The target is Replication factor A protein 3 from Metschnikowiaceae, possibly a single domain of it.

Target sequence: MDGASVRVLASTIKDFGGRVVRVVGSVENIDFGSNTATINADGPIQVILNGGEDLEVGKIFEIIGKVSASDYKIHFYSSTRFSDNTNLELHNKLAAFVPKVPELFY

Starting nanobody, numbered sequentially along the chain: QLQLVESGGGLVQAGGSMRLSCAASGFTHIVEMGWHRQAPGKQRELVAKIGKDGTAYDDSVKGRFTISRDNTKNTVYLQMNSLKVEDTAVYYCAALVIRDDRVSQYWGQGTQVTVSS

Folding the sequences together gives this model.
Amino acid sequence: MDGASVRVLASTIKDFGGRVVRVVGSVENIDFGSNTATINADGPIQVILNGGEDLEVGKIFEIIGKVSASDYKIHFYSSTRFSDNTNLELHNKLAAFVPKVPELFY
Amino acid sequence: QLQLVESGGGLVQAGGSMRLSCAASGFTHIVEMGWHRQAPGKQRELVAKIGKDGTAYDDSVKGRFTISRDNTKNTVYLQMNSLKVEDTAVYYCAALVIRDDRVSQYWGQGTQVTVSS
Repeated sequence: MDGASVRVLASTIKDFGGRVVRVVGSVENIDFGSNTATINADGPIQVILNGGEDLEVGKIFEIIGKVSASDYKIHFYSSTRFSDNTNLELHNKLAAFVPKVPELFY
Repeated sequence: QLQLVESGGGLVQAGGSMRLSCAASGFTHIVEMGWHRQAPGKQRELVAKIGKDGTAYDDSVKGRFTISRDNTKNTVYLQMNSLKVEDTAVYYCAALVIRDDRVSQYWGQGTQVTVSS
């Protein structure tokens, strides 16, 4: 059976080193010098970019990527733009429950 | 050969209904399918998605749009009711595939939905 990626927050990402995860959050910053973006998912998460991403500061995205086991940055795989109407507080609440039983909440 | 084939778009008056279909062929390991839309001058945004454990909707369409899936045909549908002029967009089917830690998202060609007042 196909697995699904788990949703994480800044506070839970340390539990998922080496795994493919989802983050829903707003883009706070894109640093072209270091080729990184900062996503606010109840705290900052750093995303390592590969180029060609359509991220936009101030907009809401779901990002899928692999968590580095050494520094817990996310290596970018895919993004989906969410509308400005997205309820980020609800997304954050749902993600906070997933780390205890990740197979049950995705 | 991997394909997503959309159908069902067209012109409809505000308050009306329309049903979109998307058939996926040649895929293995689809985790999630969904509909996204791109209105004139805007970027493509999620409308609705359906996966193994449920559905999600953009708040602006919740209660008016319903996504459903025919698992025997790898086909998803978007029933759109109470359509508004603001729903006018090109609607794209998408499939998310995760295989051996590789993540890919595939897109259909899009179908135009135009809601007239």

All structures and outcomes here are predicted by a model rather than measured, and real binding may differ.

The first trial mutates Val103 to Leu in the binder's CDR3, where the valine rests against target Ile64 and Tyr77. The variant scores below the starting design, which remains the current lead. The model cannot place it reliably on the target, perhaps because the longer side chain does not fit the available space.

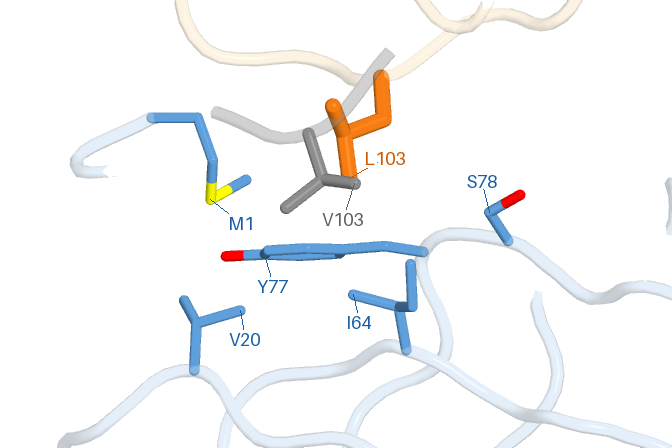
Val103 to Leu, with the old side chain in gray, the new one in orange, and target residues including Val20, Ile64 and Tyr77 in blue. The close-ups each come from a single predicted structure, whose polar contacts are dashed; the description keeps to bonds found in a majority of the models.

Also in CDR3, Ile98 to Phe replaces a residue that only grazes target Ser5. The mutation is expected to help and joins the current lead. Phe98 lies against target Asp2, and binder Arg102 now meets target Tyr77, although binder Glu45 loses its salt bridge to target Arg81. The larger ring probably reaches the target's N-terminal loop more easily.

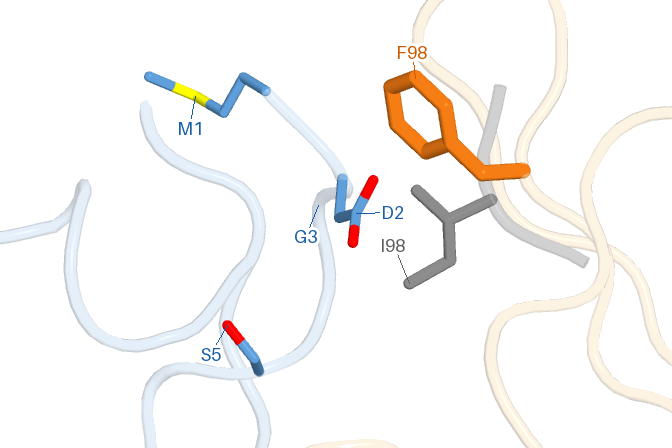
Ile98 to Phe, shown with target Met1, Asp2, Gly3 and Ser5.

Arg102 to Tyr alters the CDR3 residue now touching target Tyr77. Predicted affinity decreases sharply, so the arginine stays. No dependable binding mode emerges. A flexible, charged side chain may suit this spot better than a rigid ring, but the contacts do not settle the cause.

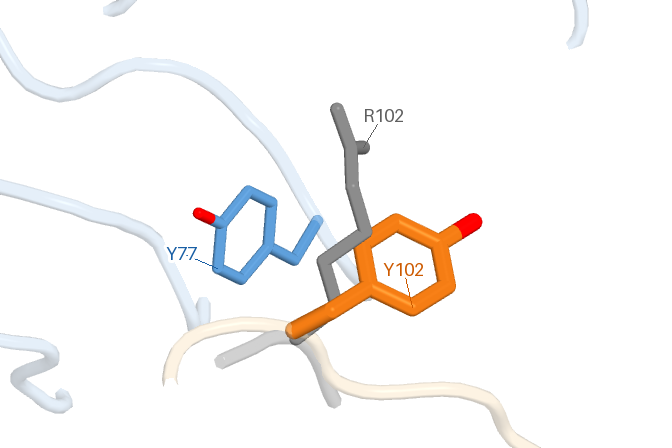
Arg102 to Tyr beside target Tyr77.

The next trial changes Gln105 to Lys in CDR3, where the glutamine skims the target strand at Ser78, Ser79 and Thr80. This is a predicted gain, and it is carried forward. Lys105 hydrogen bonds to target Thr80 and the backbone of Ser79, while binder Leu96 loses contact with target Ile64. Lysine's extra reach likely brings its amine within range of the strand's oxygen atoms.

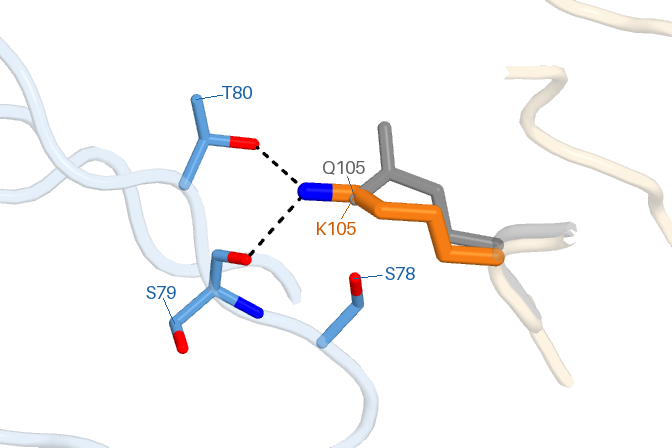
Gln105 to Lys with target Ser78, Ser79 and Thr80.

Val103 to Ala trims the binder side chain that sits against target Ile64 and Tyr77. The variant scores above the current lead and replaces it. Ala103 keeps only the Tyr77 contact, but binder Leu96 regains target Ile64, and binder Phe98 picks up target Ala4 and Val20. A smaller residue here seems to let its neighbours settle closer to the target.

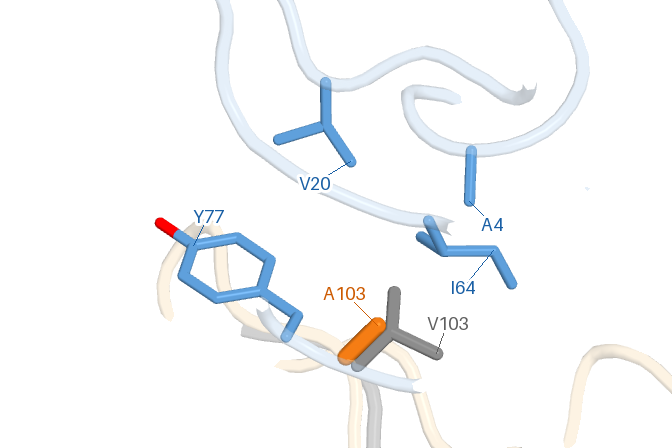
Val103 to Ala among target Ala4, Val20, Ile64 and Tyr77.

Phe98 to Leu removes the binder ring that now covers target Gly3, Ala4 and Val20. A large predicted loss follows, and the mutation is dropped. Leu98 holds on to Ala4 alone. Leucine is still hydrophobic, but it apparently lacks the broad face needed to span this patch.

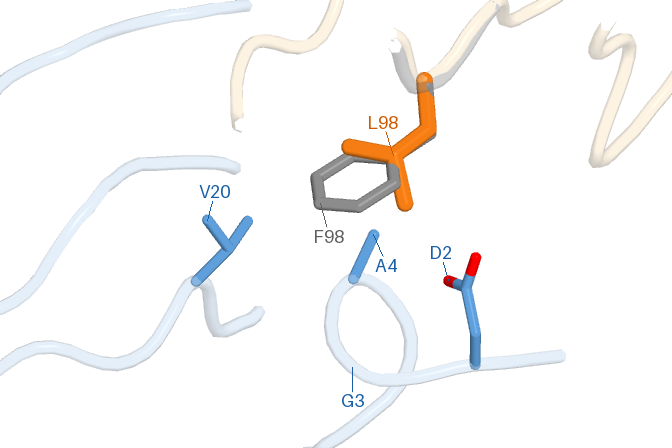
Phe98 to Leu, with target Asp2, Gly3, Ala4 and Val20.

In CDR2, Lys49 to Asn neutralises a residue that forms a salt bridge with target Glu62 while lying near the like charge of target Arg22. The change is expected to hurt badly, and Lys49 is retained. The model finds no convincing placement for the variant. The salt bridge probably outweighs any repulsion from Arg22, and a short, neutral amide cannot replace it.

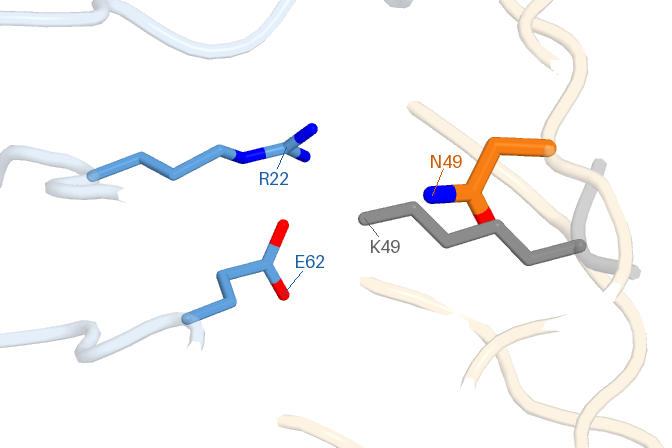
Lys49 to Asn alongside target Arg22 and Glu62.

Ala103 to Leu enlarges the CDR3 residue resting on target Tyr77. Predicted affinity decreases, leaving the current lead unchanged. Leu103 still touches Tyr77, but binder Phe98 comes away from target Ala4 and Val20. Bulk at 103 therefore appears to cost packing elsewhere in the loop.

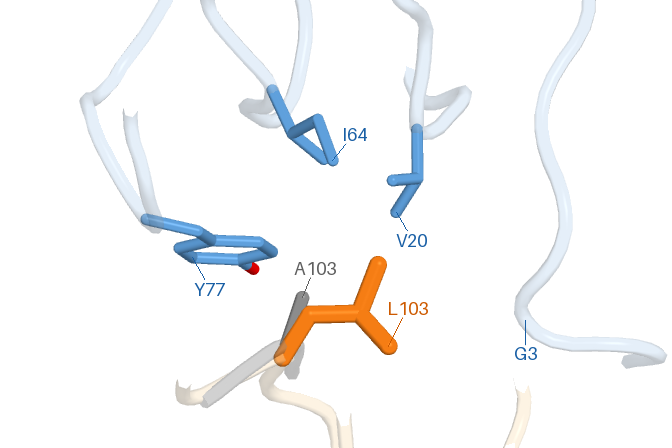
Ala103 to Leu, shown with target Gly3, Val20, Ile64 and Tyr77.

Asp101 to Arg reverses a CDR3 charge. The aspartate makes a salt bridge to target Lys66, and its backbone hydrogen bonds to target Tyr77. This variant scores far below the current lead and is set aside. Its position on the target is uncertain, plausibly because attraction to Lys66 has turned into repulsion.

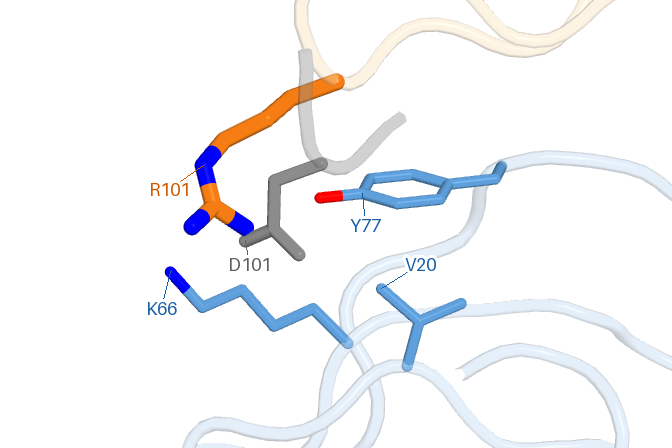
Asp101 to Arg with target Val20, Lys66 and Tyr77.

Phe98 to Ile puts the binder's starting residue back in place of the ring on target Gly3, Ala4 and Val20. The predicted loss is large, so Phe98 stays. Ile98 makes no consistent contact with the target, and binder Arg102 parts from target Tyr77. As with leucine, a smaller aliphatic side chain seems unable to stand in for the ring.

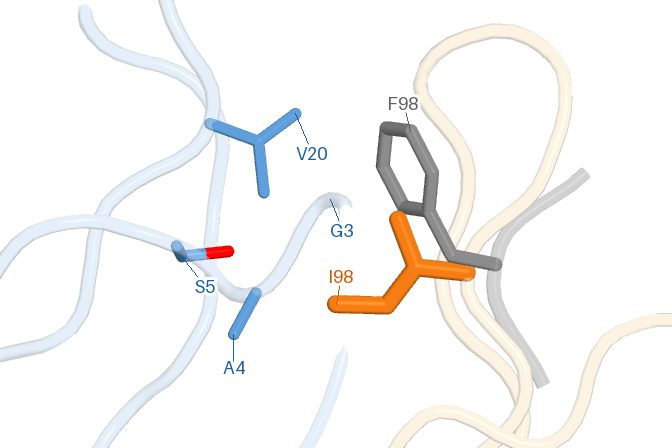
Phe98 to Ile near target Gly3, Ala4, Ser5 and Val20.

Ala103 to Tyr swaps the binder methyl group on target Tyr77 for an aromatic side chain. The mutation is expected to hurt and is not kept. Tyr103 reaches both Ile64 and Tyr77 of the target, but binder Leu96 loses Ile64, and binder Phe98 loses target Ala4 and Val20. Binder Glu45 also ends up near the like charge of target Asp84. The tyrosine seems to gain its contact at its neighbours' expense.

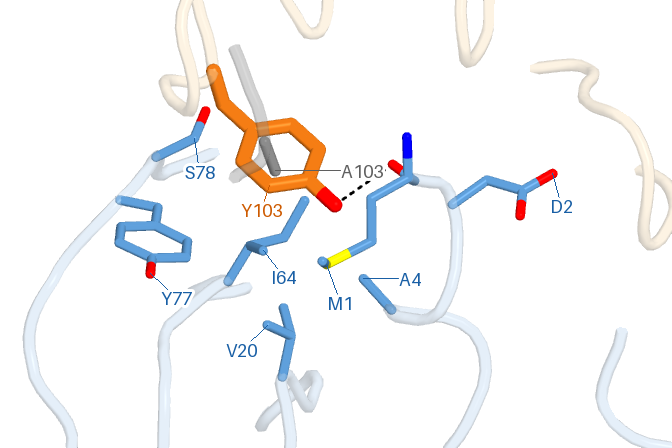
Ala103 to Tyr amid target residues including Ala4, Val20, Ile64 and Tyr77.

Back in CDR2, Asp58 to Lys replaces a hydrogen bond partner of target Ser83. Predicted affinity decreases steeply, and the aspartate is retained. The model gives no trustworthy arrangement of the complex. Lysine is longer, oppositely charged and unable to accept a hydrogen bond through its charged amine, any of which could disrupt this contact.

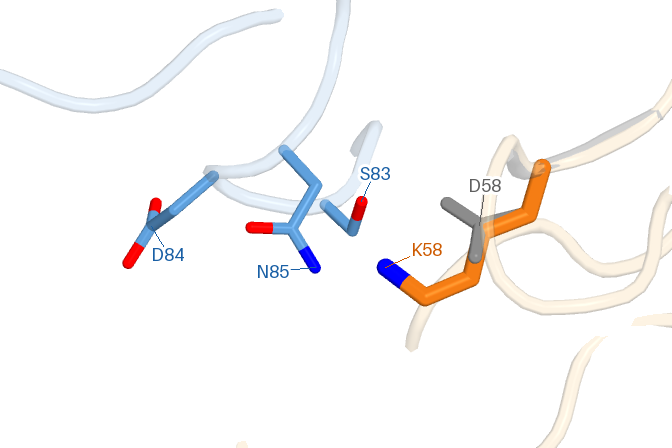
Asp58 to Lys, overlaid on the earlier design's pose, with target Ser83, Asp84 and Asn85.

Asp53 to Tyr changes a CDR2 residue that only brushes target Ser5, Phe105 and Tyr106. The variant scores far below the current lead and is discarded. Tyr53 does pack against Ser5, so the contacts offer no clear explanation. The aspartate may matter for the shape or hydration of its own loop.

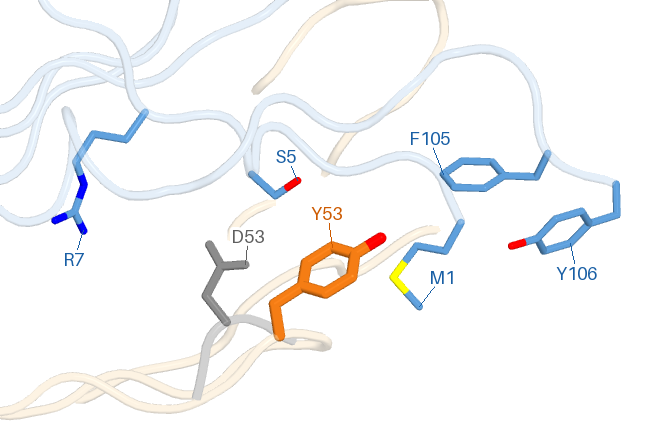
Asp53 to Tyr with target residues including Ser5, Arg7, Phe105 and Tyr106.

Near the base of CDR3, Leu96 to Tyr alters the side chain lying against target Ile64. The result is a large predicted loss, and Leu96 remains. No well-defined complex is predicted. A bigger ring with a polar hydroxyl probably fits poorly where two aliphatic side chains meet.

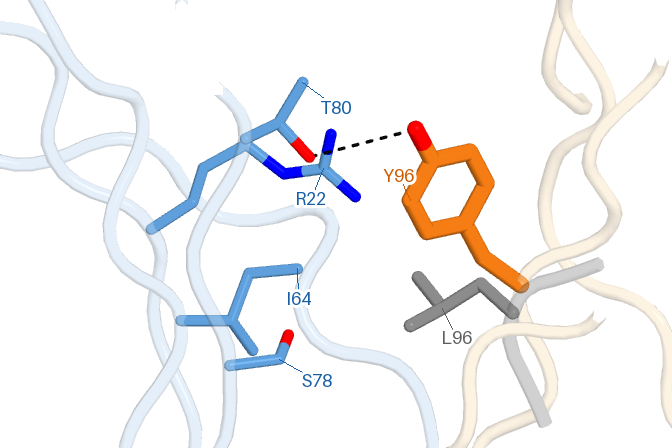
Leu96 to Tyr, shown with target Arg22, Ile64, Ser78 and Thr80.

Gly51 to Val adds a side chain at a CDR2 position with no lasting target contact. It is expected to hurt considerably, so the glycine is kept. The variant cannot be positioned with confidence, and there is no direct contact whose loss explains this. Valine may crowd the loop or disfavor a backbone shape that glycine allows.

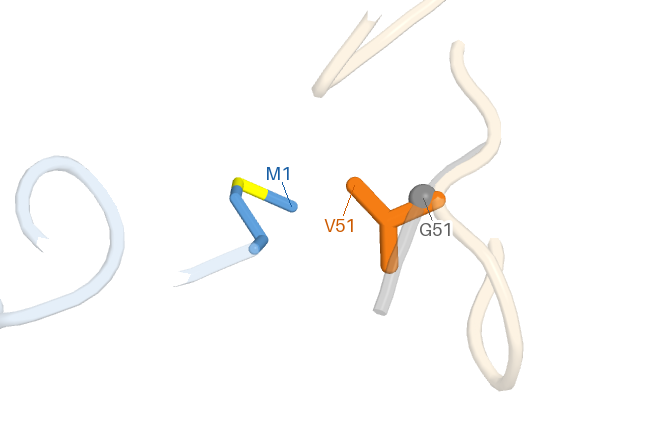
Gly51 to Val, superimposed on the earlier design's pose, with target Met1.

Next along CDR2, Lys52 to Leu removes a positive charge in glancing contact with target Asp2. Predicted affinity decreases greatly, and the current lead stands. Leu52 presses against Asp2. A hydrophobic group is a poor partner for a carboxylate, and any longer-range attraction from the lysine is presumably lost.

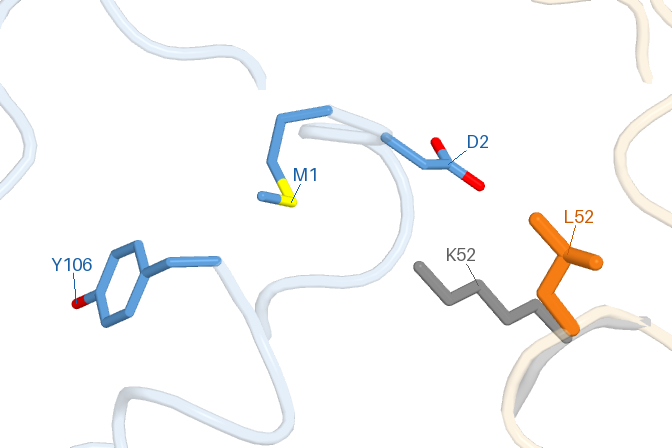
Lys52 to Leu near target Met1, Asp2 and Tyr106.

Lys52 to Glu reverses the same binder charge at the edge of target Asp2. This is a predicted loss, and Lys52 stays. Glu52 contacts target Met1 instead. Both substitutions are consistent with a useful positive charge here, but charge alone cannot explain why glutamate costs less than leucine. Staying polar may matter too.

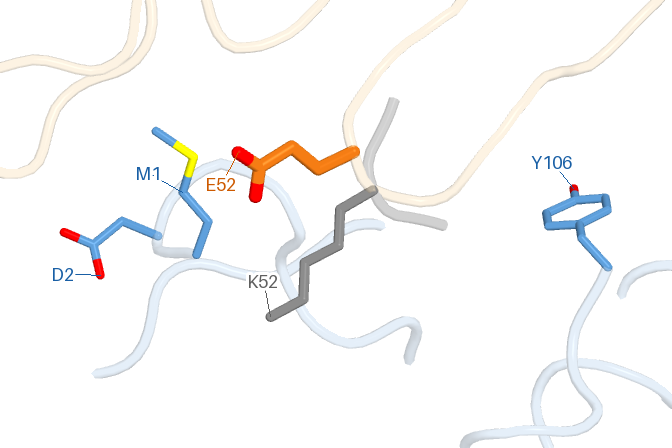
Lys52 to Glu, shown with target Met1, Asp2 and Tyr106.

Asp101 to Phe puts a neutral ring in place of the CDR3 residue that pairs with target Lys66 and hydrogen bonds through its backbone to target Tyr77. The variant scores far below the current lead and is not adopted. The backbone bond survives, while the salt bridge is gone. Together with the arginine variant, this suggests that the negative charge is what counts at 101.

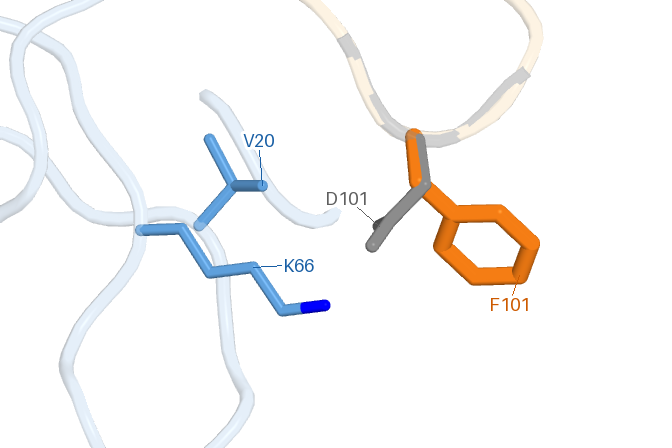
Asp101 to Phe beside target Val20 and Lys66.

The best design overall carries Ile98 to Phe, Val103 to Ala and Gln105 to Lys. It scores far above the starting design, and its interface is predicted with confidence.

Final sequence: QLQLVESGGGLVQAGGSMRLSCAASGFTHIVEMGWHRQAPGKQRELVAKIGKDGTAYDDSVKGRFTISRDNTKNTVYLQMNSLKVEDTAVYYCAALVFRDDRASKYWGQGTQVTVSS

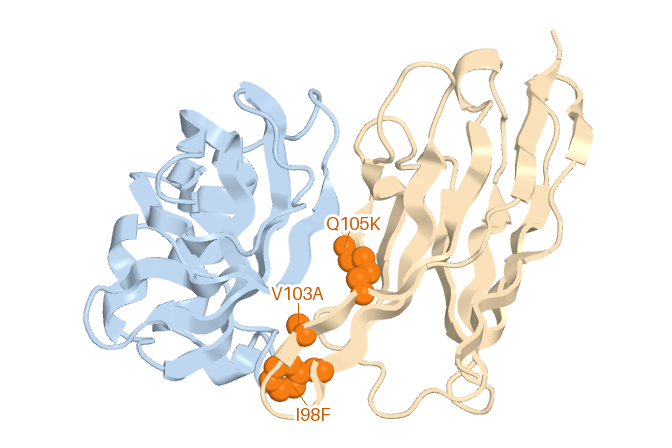
The whole final complex, with the target in pale blue, the binder in pale orange, and side chains that differ from the start as orange spheres.

Against this target, the predictions favor a CDR3 that balances large and small side chains. The aromatic ring of binder Phe98 covers target Gly3, Ala4 and Val20, while the aliphatic binder Leu96 meets target Ile64. A small alanine at binder position 103 appears to leave room for both, and it shares target Tyr77 with binder Arg102.

Around this packing, the predictions favor matched charges and hydrogen bonds: binder Asp101 with target Lys66, binder Lys49 with target Glu62, binder Asp58 with target Ser83, and binder Lys105 with target Ser79 and Thr80. Binder Glu32 also pairs with target Arg22, and framework residues His36, Gln43, Glu45 and Leu46 line the target from Thr80 to Ser83, although no trial tests these positions.

The changes predicted to be worth avoiding in the binder are added bulk at 96 or 103, smaller aliphatic residues at 98, tyrosine at 102, and lost or reversed charges at 49, 58 and 101. The predictions also favor keeping Gly51, Lys52 and Asp53 in CDR2, even though they make little direct contact with the target.